# Fitting a nanobody to an Imm5 immunity protein

A surface that mixes oily and acidic groups sets a binder two tasks: covering the hydrocarbon, and supplying partners for any carboxylates it deprives of water. The site considered here, on an Imm5 domain-containing immunity protein from Actinomycetes, posed both, with hydrophobic helix faces bordered by aspartates, glutamates and loops. All structures and outcomes below were computed rather than measured, so the predicted effects on binding may be mistaken.

Target, possibly one domain of the protein: MDNKNATADAIKIGRIEVASDARGILTLKRRTQIWETMLNSWGRSKFYYQLMYLQINSVHHVHTIWDRTFPEDPGVLKMLELAQLVMEEKVDSEWAINSAFKFTQKLDTTIPQNMTYSPALFVADAAAGTVVLAAHRDMTDIVTDPIDDDDELAPEGFYPSYQCASAAAGGMNWMPVDQVNVEARRAFWMWYLDEAIPASLRN

Starting nanobody: QVQLVESGGGLVQPRGSLRLSCAASGFTYNIFMVSWYRQAPGKEREMVSTISIISGNTNYSDSVKGRFTISRDNAKNTVYLHMNSLKPEDTAVYYCNAQTLRSNPWGQGTQVTVSS

The predicted pose of the binder on its target:
Amino acid sequence: MDNKNATADAIKIGRIEVASDARGILTLKRRTQIWETMLNSWGRSKFYYQLMYLQINSVHHVHTIWDRTFPEDPGVLKMLELAQLVMEEKVDSEWAINSAFKFTQKLDTTIPQNMTYSPALFVADAAAGTVVLAAHRDMTDIVTDPIDDDDELAPEGFYPSYQCASAAAGGMNWMPVDQVNVEARRAFWMWYLDEAIPASLRN
Amino acid sequence: QVQLVESGGGLVQPRGSLRLSCAASGFTYNIFMVSWYRQAPGKEREMVSTISIISGNTNYSDSVKGRFTISRDNAKNTVYLHMNSLKPEDTAVYYCNAQTLRSNPWGQGTQVTVSS
Repeated sequence: MDNKNATADAIKIGRIEVASDARGILTLKRRTQIWETMLNSWGRSKFYYQLMYLQINSVHHVHTIWDRTFPEDPGVLKMLELAQLVMEEKVDSEWAINSAFKFTQKLDTTIPQNMTYSPALFVADAAAGTVVLAAHRDMTDIVTDPIDDDDELAPEGFYPSYQCASAAAGGMNWMPVDQVNVEARRAFWMWYLDEAIPASLRN
Repeated sequence: QVQLVESGGGLVQPRGSLRLSCAASGFTYNIFMVSWYRQAPGKEREMVSTISIISGNTNYSDSVKGRFTISRDNAKNTVYLHMNSLKPEDTAVYYCNAQTLRSNPWGQGTQVTVSS
């Protein structure tokens, strides 16, 4: 059954929740419900590309946070290009994962230890994460998990879009509201709902 | 955090068989390789077998080639080590290890004892 209205309705609910949330959060539960409508309406094959474009475009949306911090390192944009090549099956997935792994190993020597939750690190981790996600071509079990809150995931399991929202906010969801930019987080998720998801559906 | 729980160890006769399981919890799509290691008393921990979660490609140490088989069930977030033709030299604590971009968590281990 193809019900494109289900995704539009889920987006409207997400907008209401993000607008009213004191911390500017779009929950993993709500994102997963939107993803479920996309899987059900468009099928497994198209859902893979929709979800991957959603994650990649989230990183594109905030990539200047990395570029401004490390203007001589094109690593974030290079990782996004690599993820695209994996999606298109134009490179060996194992080689691509090894390249992402080398990039993240370099982060340990590039980013000071006292900046573990740096916005630039969130963007870099999100970019490298898109490569690994692209290699996991069966995405259907992503919507069957009952995890409702990003904070329940281990850091290595964060979705790229959550890391990007956290980069925009200057901190993760568990940070006190007076230590992050709540309105930047809210704006990121409004863009996600209003522009990123619809664009992913048209590809 | 990703947590790994090994099971299936025990006491077995020489030439016997065991199947070890490594179940991941808190698992997300960021794990791309899982390995089995073992450590016998008085020896260094050594790699036994590895499997790519992405491609299914496997690798084995020379000491276990032809006797052990690593496999995966991605739907259950579980990796198996099928151990056949067991020898007293295989007696060790067996550990699974996962590889992500930023971490490589270990399980607590399961004891395998092959009686002489």

Residues are numbered sequentially along each chain, not by an antibody scheme. Every replacement was in one of the nanobody's three binding loops, CDR1 to CDR3, and each variant was compared with the parent, the best design up to that point.

## 1. Tyr29Phe + Ile54Ser

This pair was predicted to bind far worse, and the starting design remained the parent. Tyr29 in CDR1 had lain against the target's His136, Met139, Asp141 and Ile142, hydrogen bonding to the backbone of the last. Ile54 in CDR2 had covered the target's Ile97, Ala135 and His136. The variant had no reliable docked structure. Losing a hydroxyl at one site and hydrophobic bulk at the other could each have mattered.

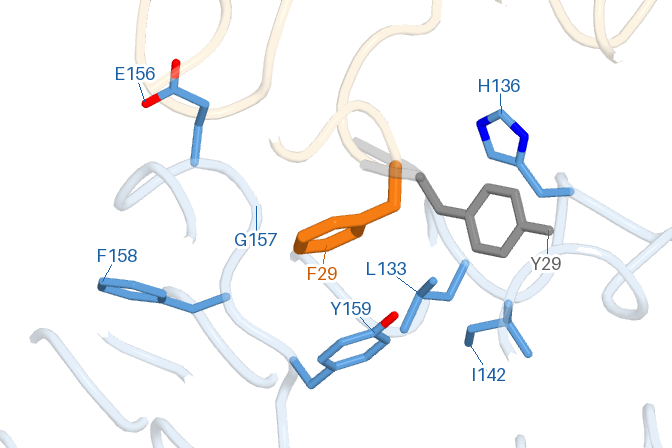
Tyr29Phe laid onto the parent's pose near the target's His136 and Ile142, with the old side chain gray, the new one orange and target residues blue. Dashes in these pictures mark polar contacts in a single prediction; the text counts only contacts that most of the models share.

## 2. Tyr29Phe + Ser52Phe

By the model, this variant was less likely to bind, and it was set aside. Ser52 in CDR2 had hydrogen bonded to the target's Glu94, which a phenyl ring cannot do. A bulky nonpolar group beside that carboxylate was a plausible liability, but the binding geometry was uncertain and Tyr29Phe again shared the result.

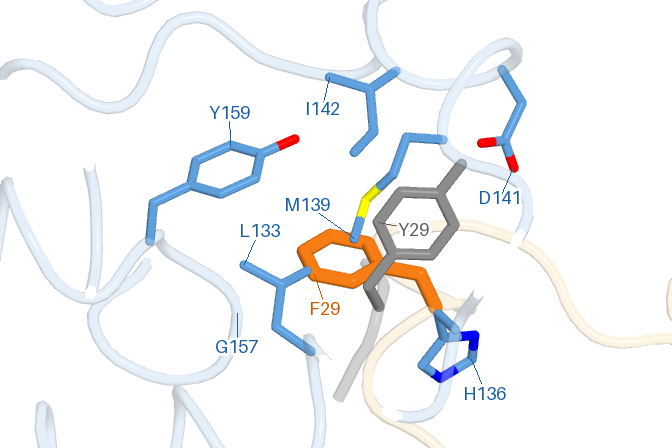
Tyr29Phe with the target's His136, Met139, Asp141 and Ile142.

## 3. Phe32Ile + Gln99Arg

Together these replacements were predicted to destabilize the complex severely. In the parent, Phe32 of CDR1 rested on the target's Ile97, and Gln99 of CDR3 on its Phe101. No dependable pose emerged. Removing a flat ring and bringing a charge to this hydrophobic helix face could both have been costly, and neither was kept.

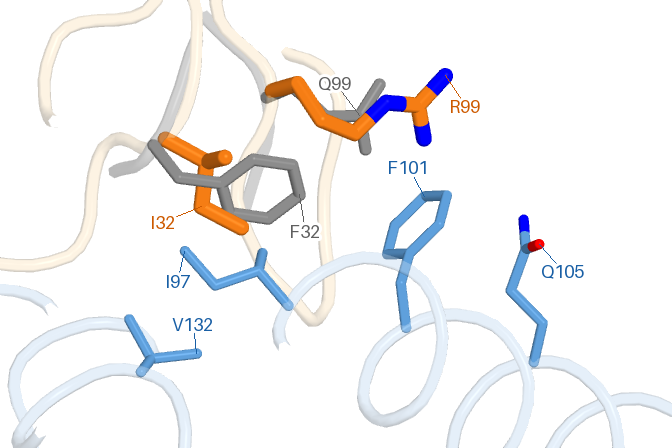
Phe32Ile and Gln99Arg with the target's Ile97, Phe101 and Gln105.

## 4. Tyr29Ile

Predicted binding was about the same with this replacement, so the parent stayed. Ile29 gave up tyrosine's contacts with the target's Met139, Asp141 and Ile142, but touched Leu133 and kept both the packing and the main-chain hydrogen bond with His136. Neither the ring nor its hydroxyl appeared essential in this parent.

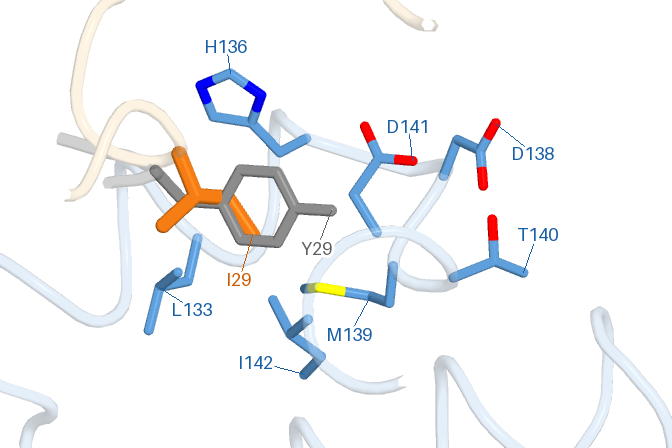
Tyr29Ile with the target's Leu133, His136 and Ile142.

## 5. Phe32Tyr

The model made this variant far less likely to bind, and it was dropped. It added just one hydroxyl to the ring that had sat on the target's Ile97, yet the nanobody could no longer be placed with confidence. A likely reason was that the snug, nonpolar spot offered the hydroxyl neither room nor a partner.

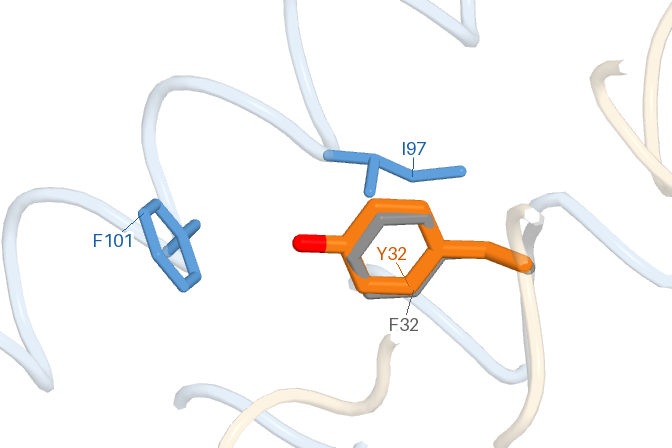
Phe32Tyr with the target's Ile97 and Phe101.

## 6. Tyr29Ile + Ile53Asn

Much worse binding was predicted for this combination, which gave no trustworthy pose and was discarded. Since Tyr29Ile alone had been neutral, the damage pointed to Ile53Asn, at least alongside Ile29. Ile53 in CDR2 had only grazed the target's His136, so its contacts did not explain the loss. It may have supported the shape of the nanobody's loops.

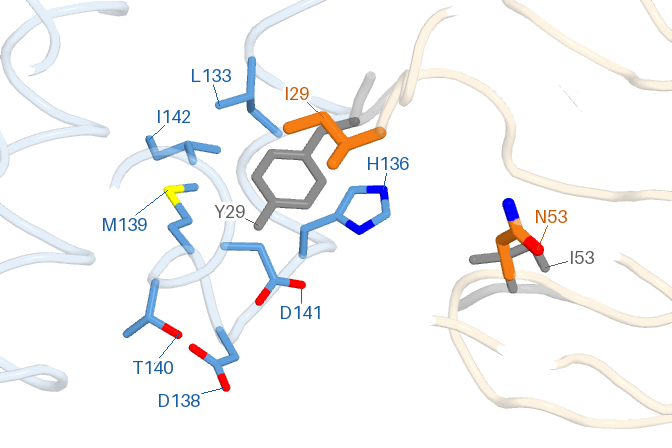
Tyr29Ile, from the variant also carrying Ile53Asn, with the target's Leu133, His136 and Ile142.

## 7. Thr100Ala + Leu101Phe

These CDR3 replacements were predicted to destabilize the complex greatly, and the parent was retained. Thr100 had touched the target's Glu156. Leu101 had nestled among the target's Ala100, Phe101, Thr104, Ala128 and Val132, with its backbone hydrogen bonded to Thr104. The variant's placement was unresolved. A rigid ring may have been too large for that hollow, although trimming Thr100 could also have contributed.

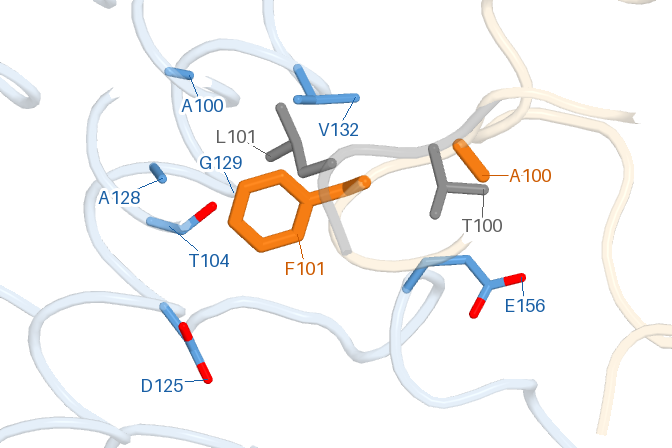
Thr100Ala and Leu101Phe with the target's Ala100, Thr104, Ala128, Val132 and Glu156.

## 8. Phe27Val + Arg102Lys

This variant was predicted to bind better and became the parent. Phe27 in CDR1 had made no consistent target contact, whereas Val27 met the target's Leu153 and Gly157. In CDR3, Lys102 preserved arginine's salt bridges to the target's Asp108 and Asp125, and packed against Asp125 and Glu156 instead of Thr104.

Elsewhere, the nanobody's Leu101 stopped packing on Thr104, while its Tyr29 gained contact with the target's Tyr159 and a hydrogen bond to the Phe158 backbone. CDR1 seemed to have settled against this target loop, but the gain could not be assigned to either replacement alone.

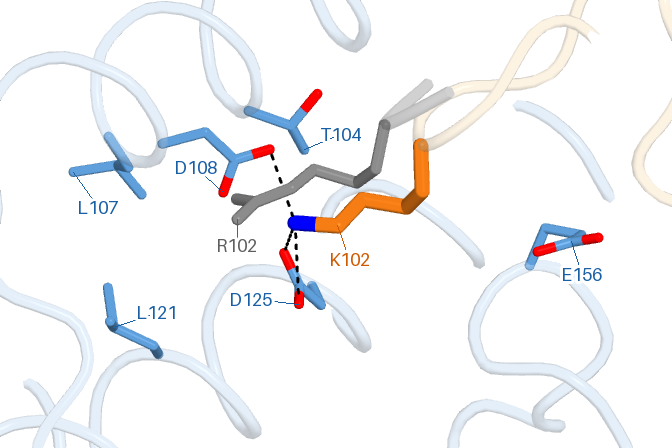
Arg102Lys with the target's Thr104, Asp108, Asp125 and Glu156.

## 9. Ile54Tyr

Tyrosine here was predicted to stabilize the complex and was carried forward. Like isoleucine, it packed on the target's Ala135 and His136. It lost contact with Ile97 but added a hydrogen bond to His136, so the benefit plausibly came from offering the histidine both a broad surface and a polar partner.

The nanobody's Asn57 also gained a hydrogen bond to the target's Glu94, and Tyr29 gained packing on His136. The costs were the main-chain hydrogen bonds from Tyr29 and Ile31 to His136, and Val27's contact with Leu153.

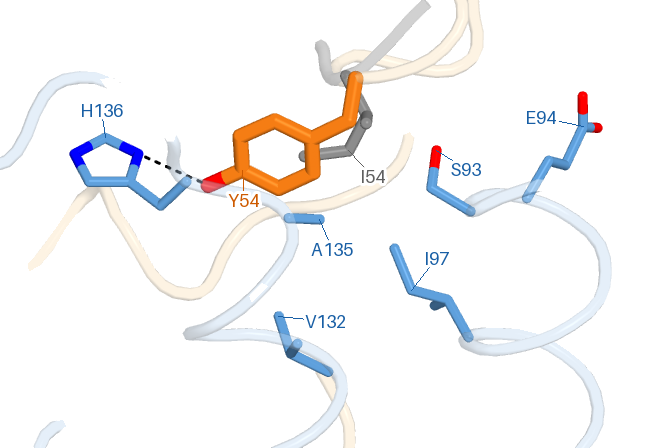
Ile54Tyr with the target's Ile97, Ala135 and His136.

## 10. Asn30Met

With methionine at this CDR1 position, the nanobody was less likely to bind, by the model, and the change was not adopted. Asn30 had hydrogen bonded to the backbone of the target's Glu156, while Met30 leaned on the target's Val132 instead. The new hydrophobic contact apparently did not repay the loss of a polar link to the loop.

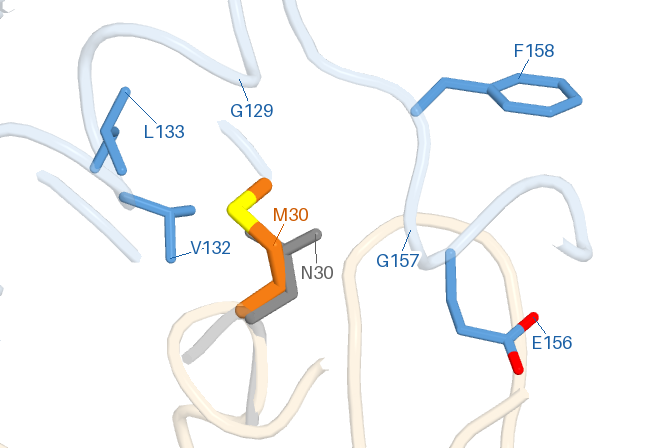
Asn30Met with the target's Val132 and Glu156.

## 11. Tyr29Leu + Tyr54Gly

The prediction for this pair was far worse binding, leaving the parent unchanged. Tyr29 had by now been packing on the target's Leu133, His136 and Tyr159, and hydrogen bonding to Tyr159. Leu29 lost that bond but packed on Leu133, Ile142 and Tyr159. Gly54 merely brushed the target's Ser93 and Ala135, giving up tyrosine's hold on His136.

New main-chain bonds to His136 from the nanobody's Leu29 and Ile31, and packing by Ile53, did not compensate. Emptying position 54 seemed the likelier cause, though it was not tested separately.

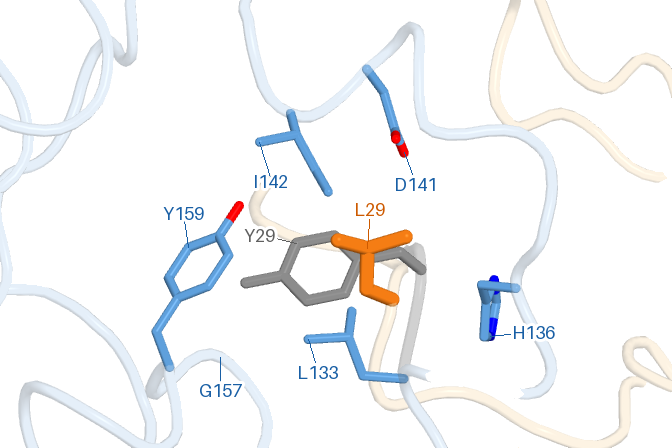
Tyr29Leu with the target's Leu133, His136, Ile142 and Tyr159.

## 12. Tyr54Leu + Asn57Lys

By the model, these CDR2 replacements left the nanobody much less likely to bind, and both were rejected. Tyr54 had hydrogen bonded to the target's His136, and Asn57 to its Glu94. Leucine could not supply the first bond. Lysine might in principle have paired with the glutamate, but no credible pose supported that, and a longer side chain need not put its charge in a useful place.

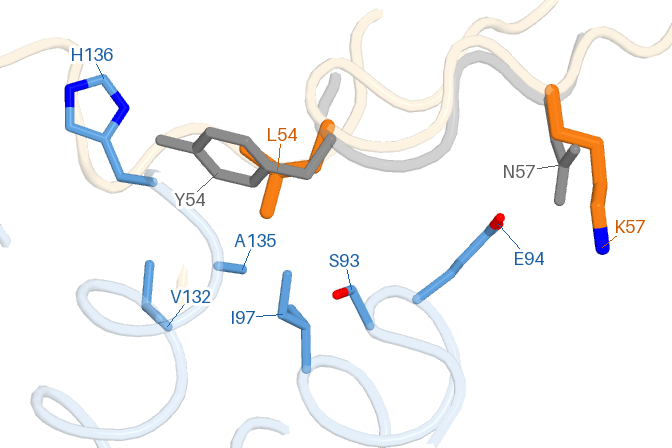
Tyr54Leu and Asn57Lys with the target's Glu94, Ala135 and His136.

## 13. Tyr29Asp + Asn57Thr

Strong destabilization of the complex was predicted, with no well-defined binding mode, so the parent stood. Aspartate put a negative charge where Tyr29 had covered the target's Leu133, His136 and Tyr159, close to Asp141. Threonine may have been too short to preserve Asn57's bond to the target's Glu94. Either could have accounted for the decline.

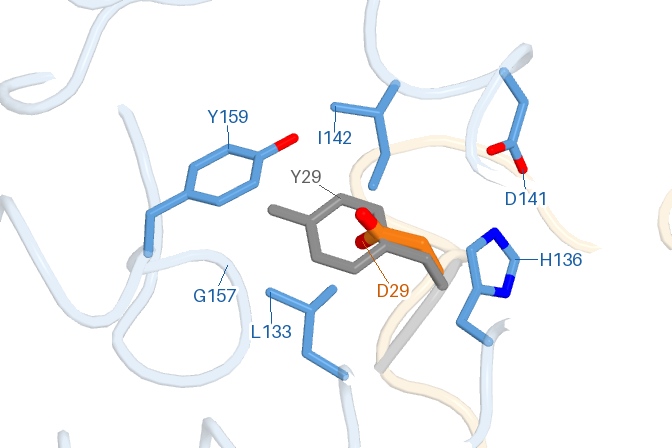
Tyr29Asp laid onto the parent's pose near the target's Leu133, His136, Asp141 and Tyr159.

## 14. Val27Phe + Asn30Arg

This variant was predicted to bind far worse and was not kept. Val27 had touched only the target's Gly157, while Phe27 reached Ile147, Glu152, Leu153 and Ala154. Arg30 packed on the target's Glu156 and hydrogen bonded to the Phe158 backbone, in place of asparagine's bond to the Glu156 backbone. The contacts did not explain the outcome, a reminder that touching more residues need not mean fitting better.

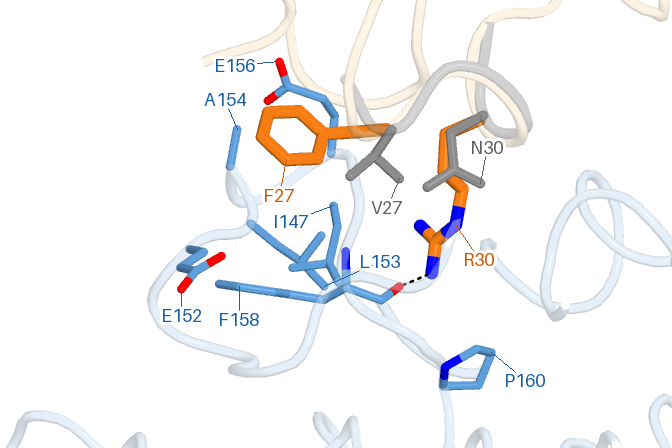
Val27Phe and Asn30Arg with the target's Ile147, Leu153, Glu156 and Phe158.

## 15. Gly26Ile + Ser55Gly

The model found this pair more likely to bind, and it became the parent. Gly26 in CDR1 had lacked a persistent target contact, and Ile26 only skimmed the target's Leu153 and Gly157. Gly55 in CDR2 surrendered serine's hydrogen bond to the target's Glu94. Meanwhile the nanobody's Val27 gained packing on the target's Asp141 and Asp145. Because glycine permits unusual backbone angles, removing one and adding another may have adjusted the loops, but their separate effects were unknown.

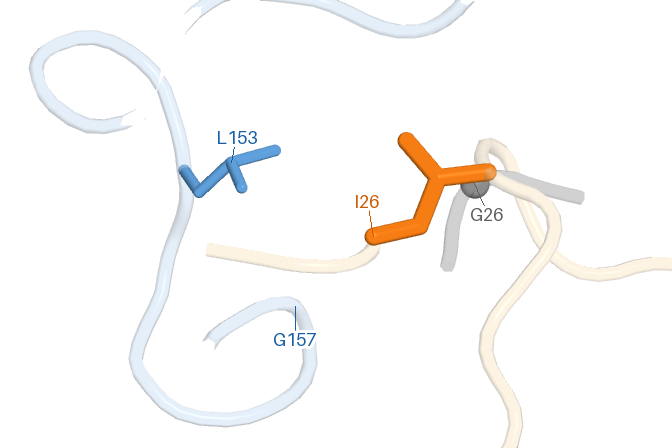
Gly26Ile with the target's Leu153 and Gly157.

## The resulting design

Variant 15 was the best overall, carrying Gly26Ile + Phe27Val + Ile54Tyr + Ser55Gly + Arg102Lys. It was predicted to bind far better than the starting nanobody, with a confidently modelled interface.

Final nanobody: QVQLVESGGGLVQPRGSLRLSCAASIVTYNIFMVSWYRQAPGKEREMVSTISIYGGNTNYSDSVKGRFTISRDNAKNTVYLHMNSLKPEDTAVYYCNAQTLKSNPWGQGTQVTVSS

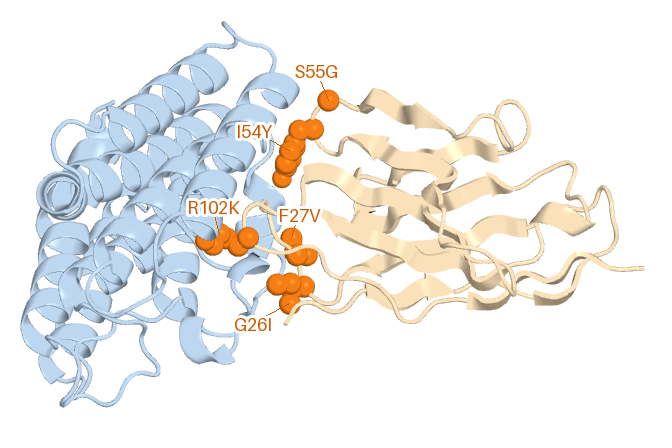
The final complex, with the target pale blue, the nanobody pale orange and side chains that differ from the start as orange spheres.

## What this target wants from a binder

The predictions favored a closely fitted hydrophobic center. The nanobody's Phe32 covered the target's Ile97 and Phe101, Gln99 lay on Phe101, and Leu101 sat among Ala100, Phe101, Ala128 and Val132. The target's His136 was flanked by Tyr54, which outperformed isoleucine, and Tyr29, which also reached Leu133 and Tyr159. Position 29 needed less specific chemistry, at least in the starting design, where isoleucine served about as well.

Around that center, the favored designs met the target's acids with polar groups: Lys102 for Asp108 and Asp125, Ser52 and Asn57 for Glu94, and Thr28 and Ser103 for Glu156. Asn30 also stayed against Glu156. Val27, Lys102, Ile26 and Gly55 belonged to favorable pairs, without individual proof of benefit.

The clearest things to avoid were a hydroxyl on the ring at 32, methionine at 30 and asparagine at 53. Paired replacements also cautioned, less decisively, against a bulky ring at 52 or 101, a side chain that could not cover His136 at 54, and new charges at 29, 30, 57 or 99.